This walk-through concerns a response regulator receiver protein from *Ktedonobacter*, possibly only one domain of it, and an antibody Fv with a heavy chain (HC) and a light chain (LC). Residues are numbered sequentially along each chain.

Target: MPKRVLVVEDEADIQTAVRTLLENSDYEVTSAENGLVALELLEQGLQPDILLLDLMTPSMSGYSLLYELHRRGISNTFSTIVMSGDVLTKQQIDLFGIKGFISKPFDIDELQAMIASV
Starting binder, the first baseline: VH: EVQLVESGGGLVQPGGSLRLSCAASGFTFSKYAMTWVRQAPGKGLEWVSVIRSNGRTYYADSVKGRFTISRHNSKNTLFLQMNSLRAEDTAVYYCARFDFLQGDIVWGQGTTVTVSS VL: DIQMTQSPSSLSASVGDRVTITCRASQSVDVFLNWYQQKPGKAPKLLIFAIDLADTGAPSRFSGSGSGTDFTLTISSLQPEDFATYYCQQYDSSGRQTFGQGTKLEIK

Folding the sequences together gives this model.
């Protein structure tokens, strides 16, 4: 019954804050430190309702995850919300099946509203 | 539609200065990174500089200290101030919109800079 | 600094030929590897991004492949409009970029 959220974030403090926020709102949270770990979890059978993806990582593995979801044709199996410092174009949002976009740094209320809307 | 139009190229003597402009339209300019890429006659593409949406700048070693990239977000204009010009700076200069998903996805037509005695 | 070396520097081919162009990076560039087409007097145009993803408007005869340091652009059946110069490009998390020196594809 509770929605499952996969949170992809390499900054431990941000990961903990987001997890705490979402668990207090009755979401089931799985954490991945980068896009490679996230892809491994999906390959092992994790079925999230929501992917919350921070693209602002030094590894840039979040971009690799978006490409791989697209190549596999599975970008629409869950709702993807992207956190980024730079803006994605409308075409890129449509291409990668992105349902929401949050600029960093973000307001906690903005994050909660975005996740609830998808 | 997204358009980028460079201007400000011309003939200049070694040691001189020029300021290039790139007028942007069809997108929210302030939210995108912008790049200068140059091409010497008969040669390949050479990255010159990038300015991020947050104002951070990066330069190729060949121009660092001589060139300054800047932007005027309210006028949708990218600039390249080129000082202490050398013959090897002779090139067509392109502006491009950059993003981390697809790289230099949109390019202008270029403006020509000739540095000659 | 990362260096990008293309091979060959130029080649001649006929319409209908299968053409391959290679790009080698001096160190791993992950998946941030693009291909551009440039016709004389024109700005470059993005063809392939992220090694093997076609940009909108890229003809289906263009494909990319590779990993790590070695990458290939393939044109499966050369058309008259494909005679151009091709560049590979890598970029990093700061937005710094490096282009290969280019491969000029000419009519045989």
């Amino acid at each position: 019954m509770p929605k499952r959220v996969l949170v992809v974030e390499d900054e431990a403090d941000i990961q903990t804050a987001v997890r705490t926020l979402l668990e207090n709102s009755d979401y089931e949270v799985t954490s991945a430190e980068n896009g490679l770990v996230a892809l491994e979890l999906l390959e092992q059978g994790l079925q999230p309702d929501i992917l919350l993806l921070d693209l602002m990582t030094p590894s840039m593995s979040g971009y690799s995850l978006l490409y791989e979801l697209h190549r596999r044709g599975i970008s629409n199996t869950f709702s993807t919300i992207v956190m980024s410092g730079d803006v994605l174009t409308k075409q890129q949002i449509d291409l990668f099946g992105i349902k929401g976009f949050i600029s960093k740094p973000f307001d906690i209320d903005e994050l909660q509203a975005m996740i609830a809307s998808v | 539609e997204v358009q980028l139009v460079e201007s400000g190229g011309g003939l200049v003597q070694p040691g001189g200065s020029l300021r290039l402009s790139c007028a942007a339209s069809g997108f929210t300019f302030s939210k995108y990174a912008m790049t200068w890429v140059r091409q010497a006659p008969g040669k390949g593409l050479e990255w010159v500089s990038v300015i991020r949406s947050n104002g951070r700048t990066y330069y190729a070693d060949s121009v660092k200290g001589r060139f300054t990239i800047s932007r005027h977000n309210s006028k949708n204009t990218l600039f390249l101030q080129m000082n202490s010009l050398r013959a090897e700076d002779t090139a067509v200069y392109y502006c491009a919109r950059f993003d981390f998903l697809q790289g230099d996805i949109v390019w202008g037509q270029g403006t020509t800079v000739t540095v000659s005695s | 600094d990362i260096q990008m070396t293309q091979s060959p520097s130029s080649l001649s081919a006929s319409v209908g030929d299968r053409v391959t162009i290679t790009c080698r990076a001096s160190q791993s560039v992950d998946v941030f590897l693009n291909w551009y087409q440039q016709k004389p007097g024109k700005a470059p145009k993005l063809l392939i991004f992220a090694i093997d993803l076609a940009d909108t408007g890229a003809p289906s005869r263009f494909s990319g492949s590779g990993s790590g340091t070695d990458f290939t652009l393939t044109i499966s059946s050369l058309q008259p409009e494909d005679f151009a110069t091709y560049y590979c490009q890598q970029y990093d998390s700061s937005g710094r970029q490096t282009f290969g020196q280019g491969t000029k594809l000419e009519i045989k």

None of these binders has been made or tested in a laboratory; the structures and the binding effects alike are computed predictions.

## Mutant 1: HC K31F with LC S93H

With HC K31F and LC S93H, the binder is predicted to bind the target far less tightly. The baseline stays as it is. In that baseline, HC K31, in CDR-H1, lies against the target's V87, while LC S93, in CDR-L3, touches the target's M60. Neither new side chain can be placed reliably by the model, so there are no new contacts to compare. Both replacements bring in a ring, and histidine is much bulkier than serine, so crowding is a possible cause. Because the two changes arrive together, the loss can't be pinned on either one.

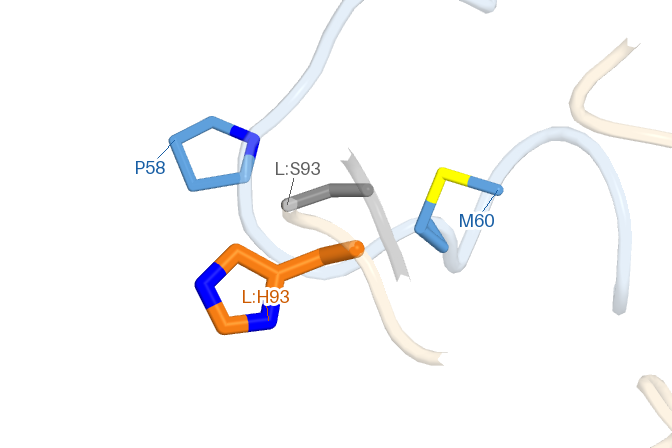
LC S93H, with the old side chain in gray, the new one in orange, and the target's P58 and M60 in blue. Throughout, dashed lines are the polar contacts of just the one model drawn; a bond that most other predictions lack is treated as absent in the text.

## Mutant 2: HC R52K with HC L101I

Grafting HC R52K and HC L101I onto the baseline is predicted to loosen its grip on the target severely, so neither is kept. HC R52, in CDR-H2, has no lasting contact with the target at this stage. HC L101, in CDR-H3, is far busier: it nestles among the target's Y63, Y67, Q92 and F96, and its backbone hydrogen-bonds to Y67. Isoleucine is as oily as leucine but branches differently, which may suit this pocket less well. That is only a guess, since the model gives no trustworthy position for either new side chain and the pair is not separated.

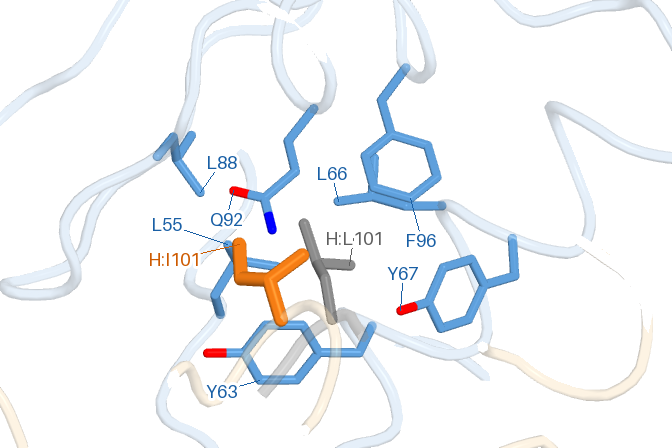
HC L101I, with the target's L55, Y63, L66, Y67, L88, Q92 and F96.

## Mutant 3: HC D99P with LC F32M

HC D99P and LC F32M yield a binder that, compared to the baseline, is predicted to grip the target much less firmly. The baseline is unchanged. HC D99, in CDR-H3, hydrogen-bonds to the target's Q92. Proline's side chain can't form such a bond, which may be part of the problem. LC F32, in CDR-L1, rests on the target's M60 and Y63, and methionine would keep the oiliness there but lose the aromatic ring. Both new side chains are left without a dependable position, and the trial can't say which replacement does the harm.

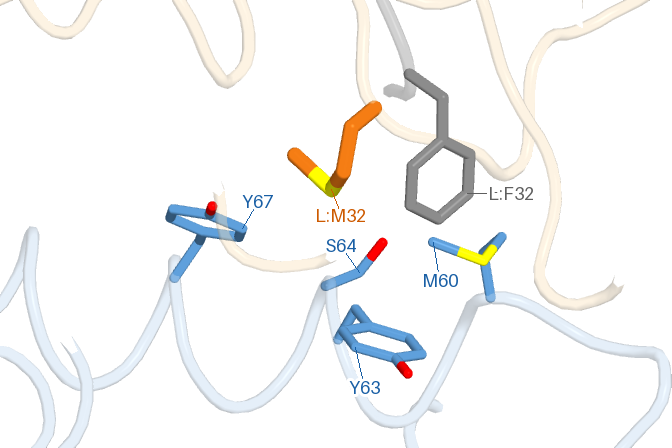
LC F32M, with the target's M60, Y63, S64 and Y67.

## Mutant 4: HC Q102M

Affinity annotation (HC Q102M): a predicted decline from the baseline, which is therefore retained. HC Q102 sits in CDR-H3 and hydrogen-bonds to the target's Q92. Methionine still leans on Q92 but can't replace that bond, and the likely reason for the decline is this swap of a polar side chain for an oily one beside a polar partner. The surroundings shift too. HC L101 loses its packing and its backbone hydrogen bond to the target's Y67, and the LC A50 backbone lets go of the target's R71. A new hydrogen bond from LC D52 to Y67 doesn't appear to make up for this.

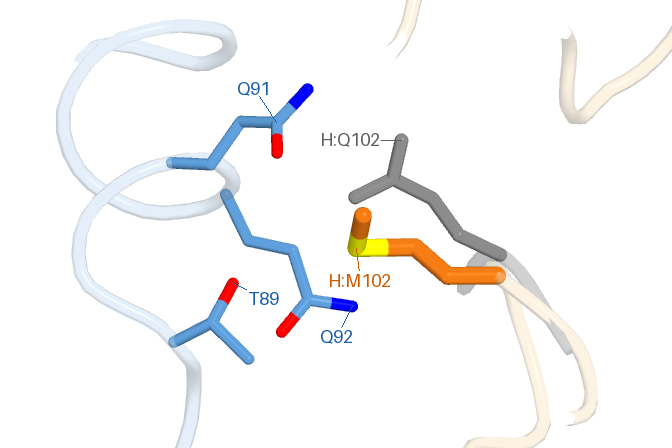
HC Q102M, with the target's T89, Q91 and Q92.

## Mutant 5: HC L101Y

Relative to the baseline, HC L101Y is predicted to disfavor complex formation with the target, and it is not carried forward. Here the CDR-H3 position seen in mutant 2 is changed alone. Tyrosine keeps the packing on the target's Y63, Q92 and F96, but both links to Y67, the packing and the backbone hydrogen bond, disappear. At a distance, HC S53 in CDR-H2 also loses its hydrogen bond to the target's D86. Tyrosine is larger than leucine and carries a polar hydroxyl, so it probably fits this mostly oily spot less comfortably.

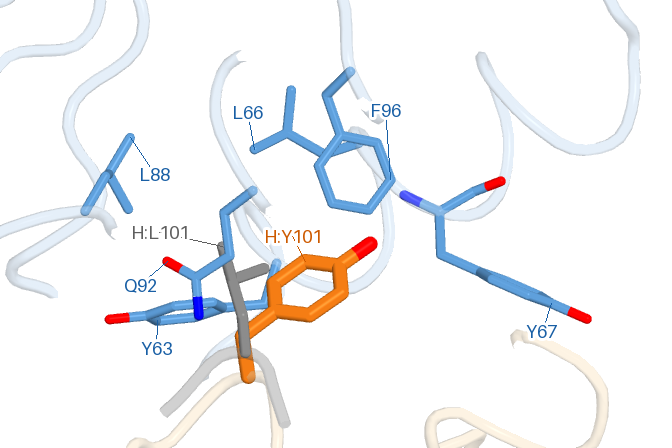
HC L101Y, with the target's Y63, L66, Y67, L88, Q92 and F96.

## Mutant 6: LC D30A

In silico, LC D30A should not noticeably alter affinity for the target, and the baseline stays. LC D30, in CDR-L1, only grazes the target's S64. Alanine loses even that, while the neighboring LC V31 picks up packing on S64. The side chain contributes little to begin with, so it is unsurprising that trimming it changes little in the prediction.

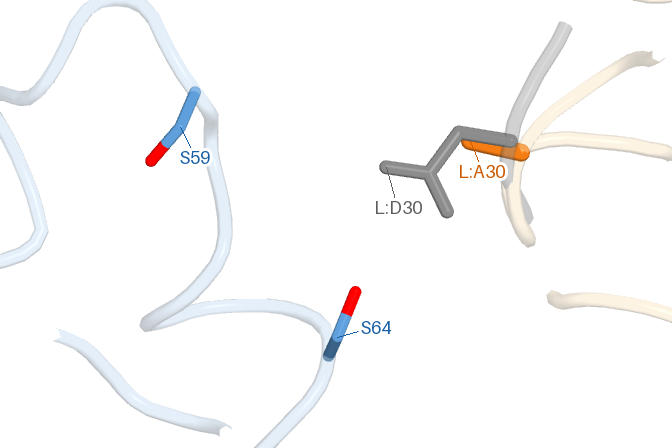
LC D30A, with the target's S59 and S64.

## Mutant 7: LC L53H

With LC L53H, the binder is predicted to bind the target far less tightly, and the baseline holds. LC L53, in CDR-L2, packs against the target's Y67 and H70. The model can't settle where histidine goes, so what replaces that packing is unknown. A plausible reason for the loss is that histidine is more polar than leucine and gives up some of the oily contact. As this replacement is tested alone, the large predicted penalty does belong to it.

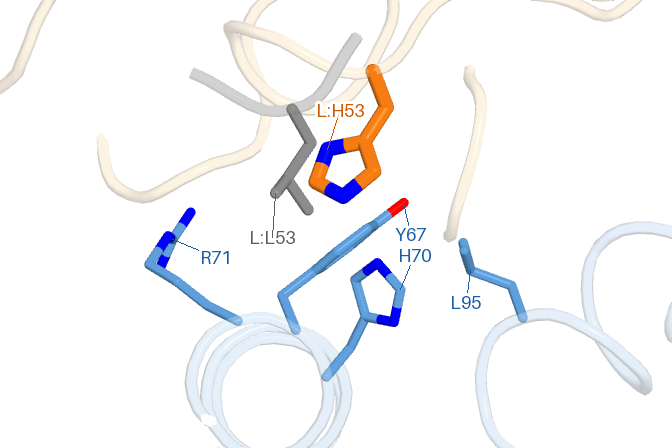
LC L53H, with the target's Y67, H70, R71 and L95.

## Mutant 8: HC D99Q

Grafting HC D99Q onto the baseline is predicted to improve its grip on the target, and this binder becomes the new baseline. In CDR-H3, D99 makes a single hydrogen bond, to the target's Q92. Q99 keeps it, adds a hydrogen bond to the backbone of V87, and packs on T89 and Q92. Glutamine is longer than aspartate and uncharged, which probably lets it reach more of this polar patch. Its neighbors gain as well: the HC F100 backbone hydrogen-bonds to Q92, and HC Q102 hydrogen-bonds to T89 and Q91. The change has a cost, since HC L101 gives up its contacts with Y67 and Q92.

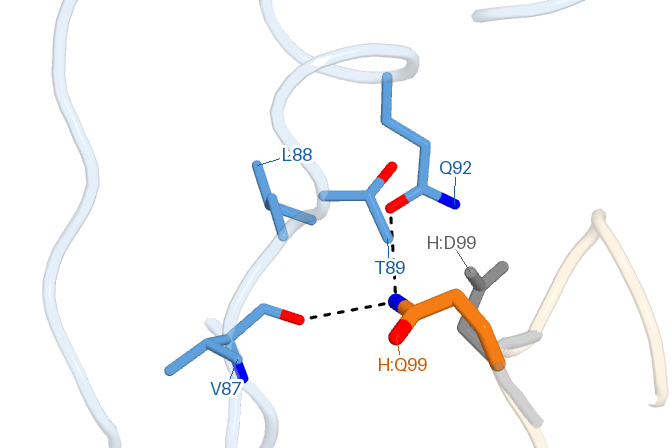
HC D99Q, with the target's V87, L88, T89 and Q92.

## Mutant 9: LC S93F

LC S93F yields a binder that, compared to the baseline, is predicted to grip the target less firmly. It is set aside. In the current baseline, LC S93, in CDR-L3, hydrogen-bonds to the backbone of the target's P58 and packs on P58 and M60. Phenylalanine can't make that bond with its side chain, and it packs on M56 and S61 instead. HC F100 and LC F32 both lose their packing on M60, though HC F100 gains M56. The likely reason is size: a large ring where a small serine sat seems to disturb its neighbors.

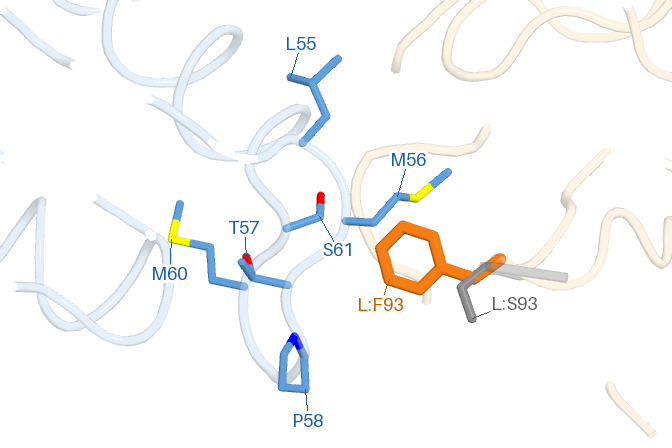
LC S93F, with the target's L55, M56, T57, P58, M60 and S61.

## Mutant 10: HC L101K

Affinity annotation (HC L101K): a large predicted decline from the baseline, which stays in place. HC L101 now packs on the target's Y63 and F96, two aromatic residues. Lysine has no reliable modelled position there. The probable reason is charge, because a positively charged side chain is a poor substitute for an oily one against aromatic neighbors. Of the two replacements tried alone at this position, lysine is predicted to do more damage than tyrosine, which at least keeps its packing on Y63 and F96.

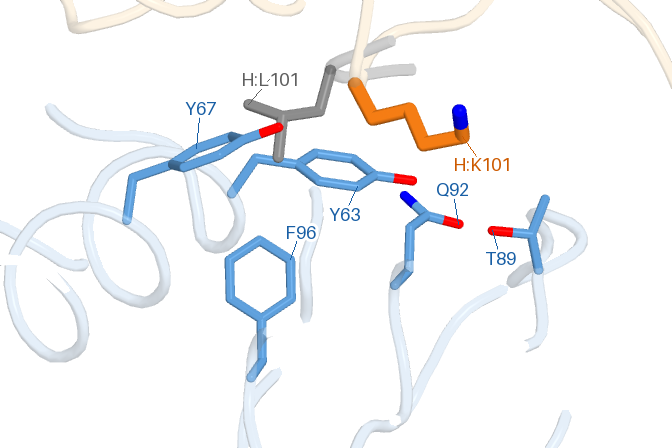
HC L101K, with the target's Y63, Y67, T89, Q92 and F96.

## Mutant 11: LC D55Q

Relative to the baseline, LC D55Q is predicted to favor complex formation with the target, and it is adopted as the new baseline. LC D55, in CDR-L2, has only a faint contact with the target's Q91, and so does Q55. The visible gains are next door: LC T56 now hydrogen-bonds to Q91 through both its side chain and its backbone, and HC Q102 hydrogen-bonds to Q92. HC Q99 loses its own bond to Q92. Removing a negative charge may ease this region into place, but the contact of residue 55 itself doesn't explain the improvement.

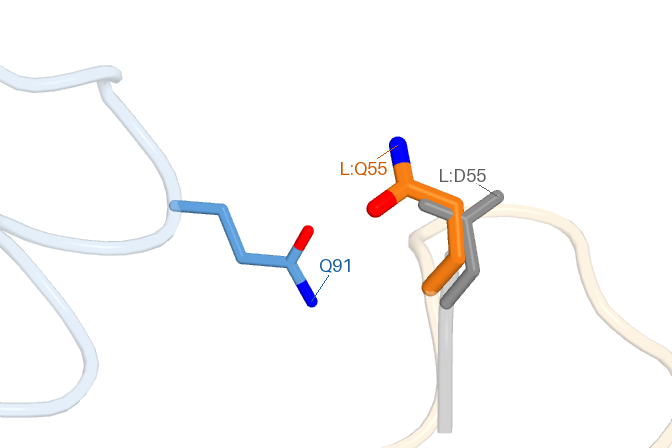
LC D55Q, with the target's Q91.

## Mutant 12: LC S93F

In silico, LC S93F should lower affinity for the target, so the baseline is kept. This is the replacement from mutant 9, now tested beside LC Q55. Once more the serine's hydrogen bond to the P58 backbone is lost, the ring packs on M56 and S61, and HC F100 and LC F32 come away from M60. LC A50 also loses its packing on Y67. New contacts, including a hydrogen bond from LC D30 to S61, don't seem to compensate. The same inference holds in both backgrounds: the ring is probably too big for this spot.

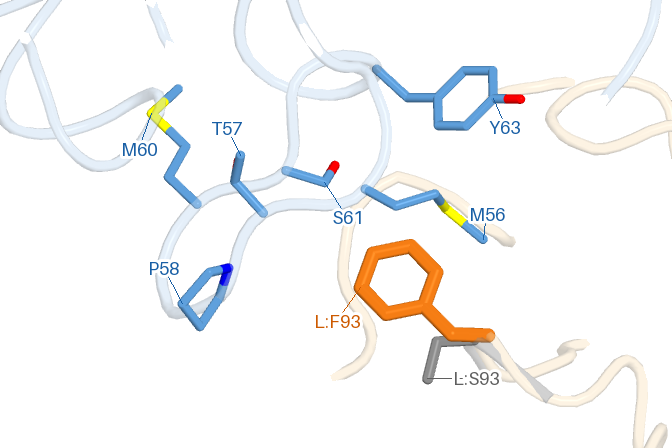
LC S93F, with the target's M56, T57, P58, M60, S61 and Y63.

## Mutant 13: LC A50W

With LC A50W, the binder is predicted to bind the target less tightly, and the baseline remains. LC A50, in CDR-L2, packs on the target's Y67. Tryptophan covers more, reaching Y63, Y67 and F96, and LC L53 also gains F96. Elsewhere, though, HC L101 leaves F96 for Q92, the HC F100 backbone loses its hydrogen bond to Q92, and HC Q102 loses its bond to T89. Tryptophan is far larger than alanine, so it probably wins its own contacts by displacing those of CDR-H3.

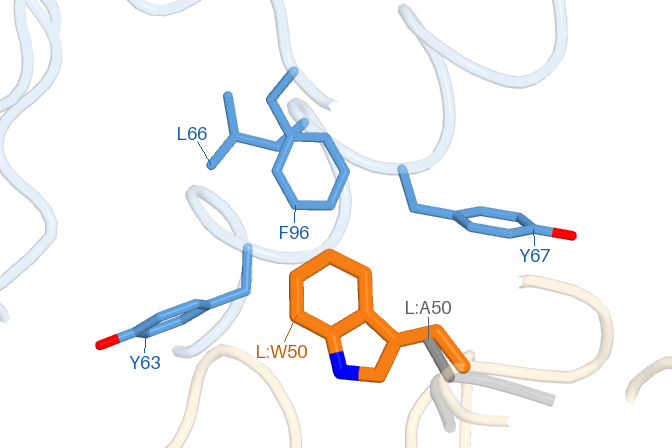
LC A50W, with the target's Y63, L66, Y67 and F96.

## Mutant 14: HC R52H

Grafting HC R52H onto the baseline is predicted to leave its grip on the target essentially unchanged, and the baseline keeps its arginine. HC R52, in CDR-H2, has only a marginal contact with the target's D86, and histidine has no lasting one. With so little contact at stake, a neutral result is reasonable. It also hints that R52K is not the main culprit in mutant 2, although lysine is never tested alone.

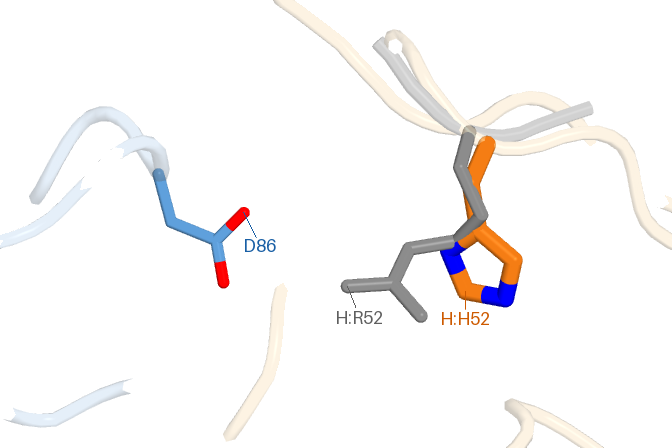
HC R52H, with the target's D86.

## Mutant 15: LC L53F

LC L53F yields a binder that, compared to the baseline, is predicted to grip the target much less firmly. It goes no further. LC L53 packs on the target's Y67, and phenylalanine touches more: Y67, H70, L95 and F96. Yet LC A50 loses Y67, and LC S93 loses its hydrogen bond to the P58 backbone. These losses look too modest to explain so large a predicted drop. The bulkier ring may strain its surroundings, but the contacts don't show it. Alongside L53H, the result suggests that being oily is not enough here, and that leucine's shape matters too.

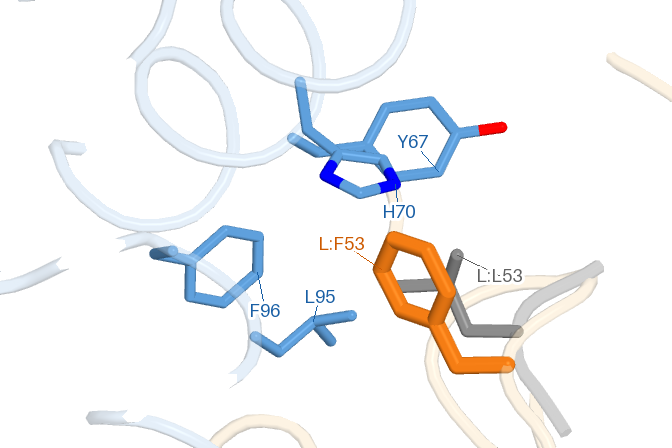
LC L53F, with the target's Y67, H70, L95 and F96.

## Mutant 16: HC F100I with LC S93F

Affinity annotation (HC F100I with LC S93F): a large predicted decline from the baseline, which stands. HC F100, in CDR-H3, packs on the target's M60 and Y63, and its backbone hydrogen-bonds to Q92. I100 keeps only Y63. F93 packs on M56, M60 and Y63 but again lacks the serine's bond to the P58 backbone. New contacts appear, among them a salt bridge from LC D52 to the target's R71, without rescuing the prediction. F93 already looks unfavorable alone on this baseline, probably because of its size, and I100 doesn't relieve it. What I100 does by itself remains open.

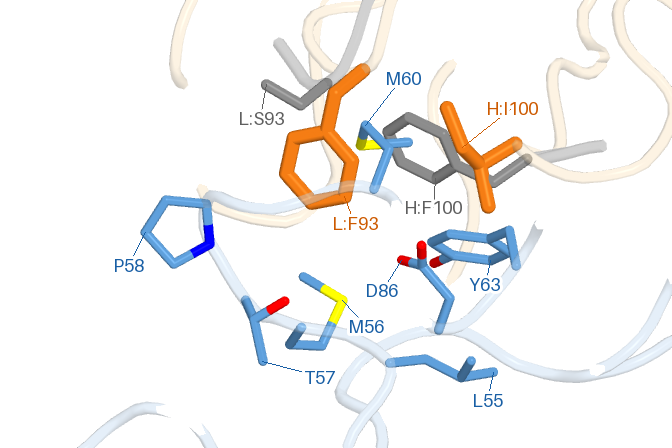
HC F100I and LC S93F, with the target's L55, M56, T57, P58, M60, Y63 and D86.

## Mutant 17: HC F100I with LC Y91L

Relative to the baseline, HC F100I and LC Y91L together are predicted to favor complex formation with the target, and the pair is carried forward. This time I100 holds on to both M60 and Y63, though the backbone bond to Q92 is gone. LC Y91, in CDR-L3, barely reaches M60, and L91 has no lasting contact. The gains lie in the other heavy-chain loops: the HC K31 backbone bonds to the backbone of V87, and HC S53 bonds to the G85 backbone with its side chain and to D86 with its own backbone. Smaller side chains at 100 and 91 may let the heavy chain settle closer, but the two effects can't be separated.

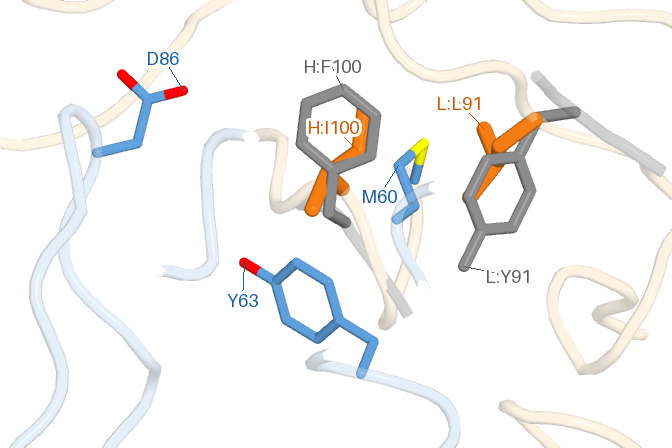
HC F100I and LC Y91L, with the target's M60, Y63 and D86.

## The best design

The last baseline is the best design overall. It carries HC D99Q, HC F100I, LC D55Q and LC Y91L, and is predicted to bind far more tightly than the starting binder.

Final binder: VH: EVQLVESGGGLVQPGGSLRLSCAASGFTFSKYAMTWVRQAPGKGLEWVSVIRSNGRTYYADSVKGRFTISRHNSKNTLFLQMNSLRAEDTAVYYCARFQILQGDIVWGQGTTVTVSS VL: DIQMTQSPSSLSASVGDRVTITCRASQSVDVFLNWYQQKPGKAPKLLIFAIDLAQTGAPSRFSGSGSGTDFTLTISSLQPEDFATYYCQQLDSSGRQTFGQGTKLEIK

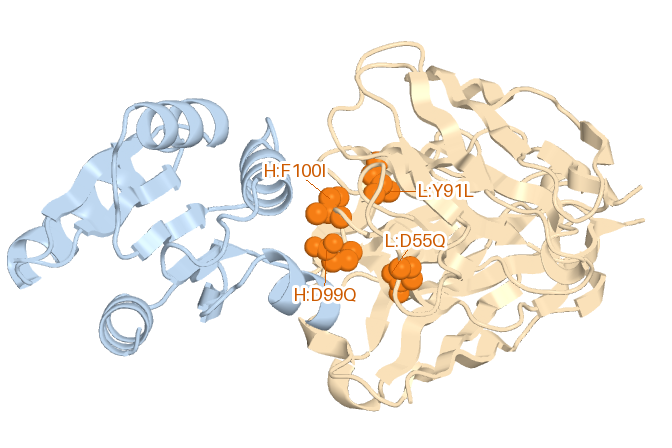
The whole final complex, with the target in pale blue, the binder in pale orange, and the side chains that differ from the start as orange spheres.

## What this target wants from a binder

The predictions favor an oily center with a polar rim. At the center, the target offers Y63, Y67, F96 and M60. HC 101 should stay leucine: tyrosine looks worse, lysine much worse, and isoleucine is unresolved because it was paired. LC 53 also favors leucine, since both histidine and phenylalanine bring large predicted losses. HC 100 needs an oily side chain, but isoleucine's merit over phenylalanine is uncertain, as it was tested only in pairs. LC F32 packs well on M60 and Y63, with its one replacement likewise paired.

Small residues are favored at LC 50 and LC 93, where tryptophan and phenylalanine, respectively, are predicted to hurt. The serine's bond to the P58 backbone is not essential, though, as the best design does without it.

Along the rim, the target's T89, Q91 and Q92 favor neutral polar partners: glutamine at HC 99 and HC 102, and threonine at LC 56, which was never varied. Glutamine also looks better than aspartate at LC 55, for reasons the contacts only partly show. By the target's G85 and D86, HC S53 is worth keeping. HC R52 forms a salt bridge with D86 in the final model, but histidine looked neutral there in an earlier baseline. LC 30 also appeared tolerant.

The things to avoid are charge in the oily center, oily side chains in place of the rim's hydrogen-bonding ones, and bulk where small residues fit. A larger side chain may touch more of the target and still be predicted to bind less tightly, as LC A50W and LC L53F both show.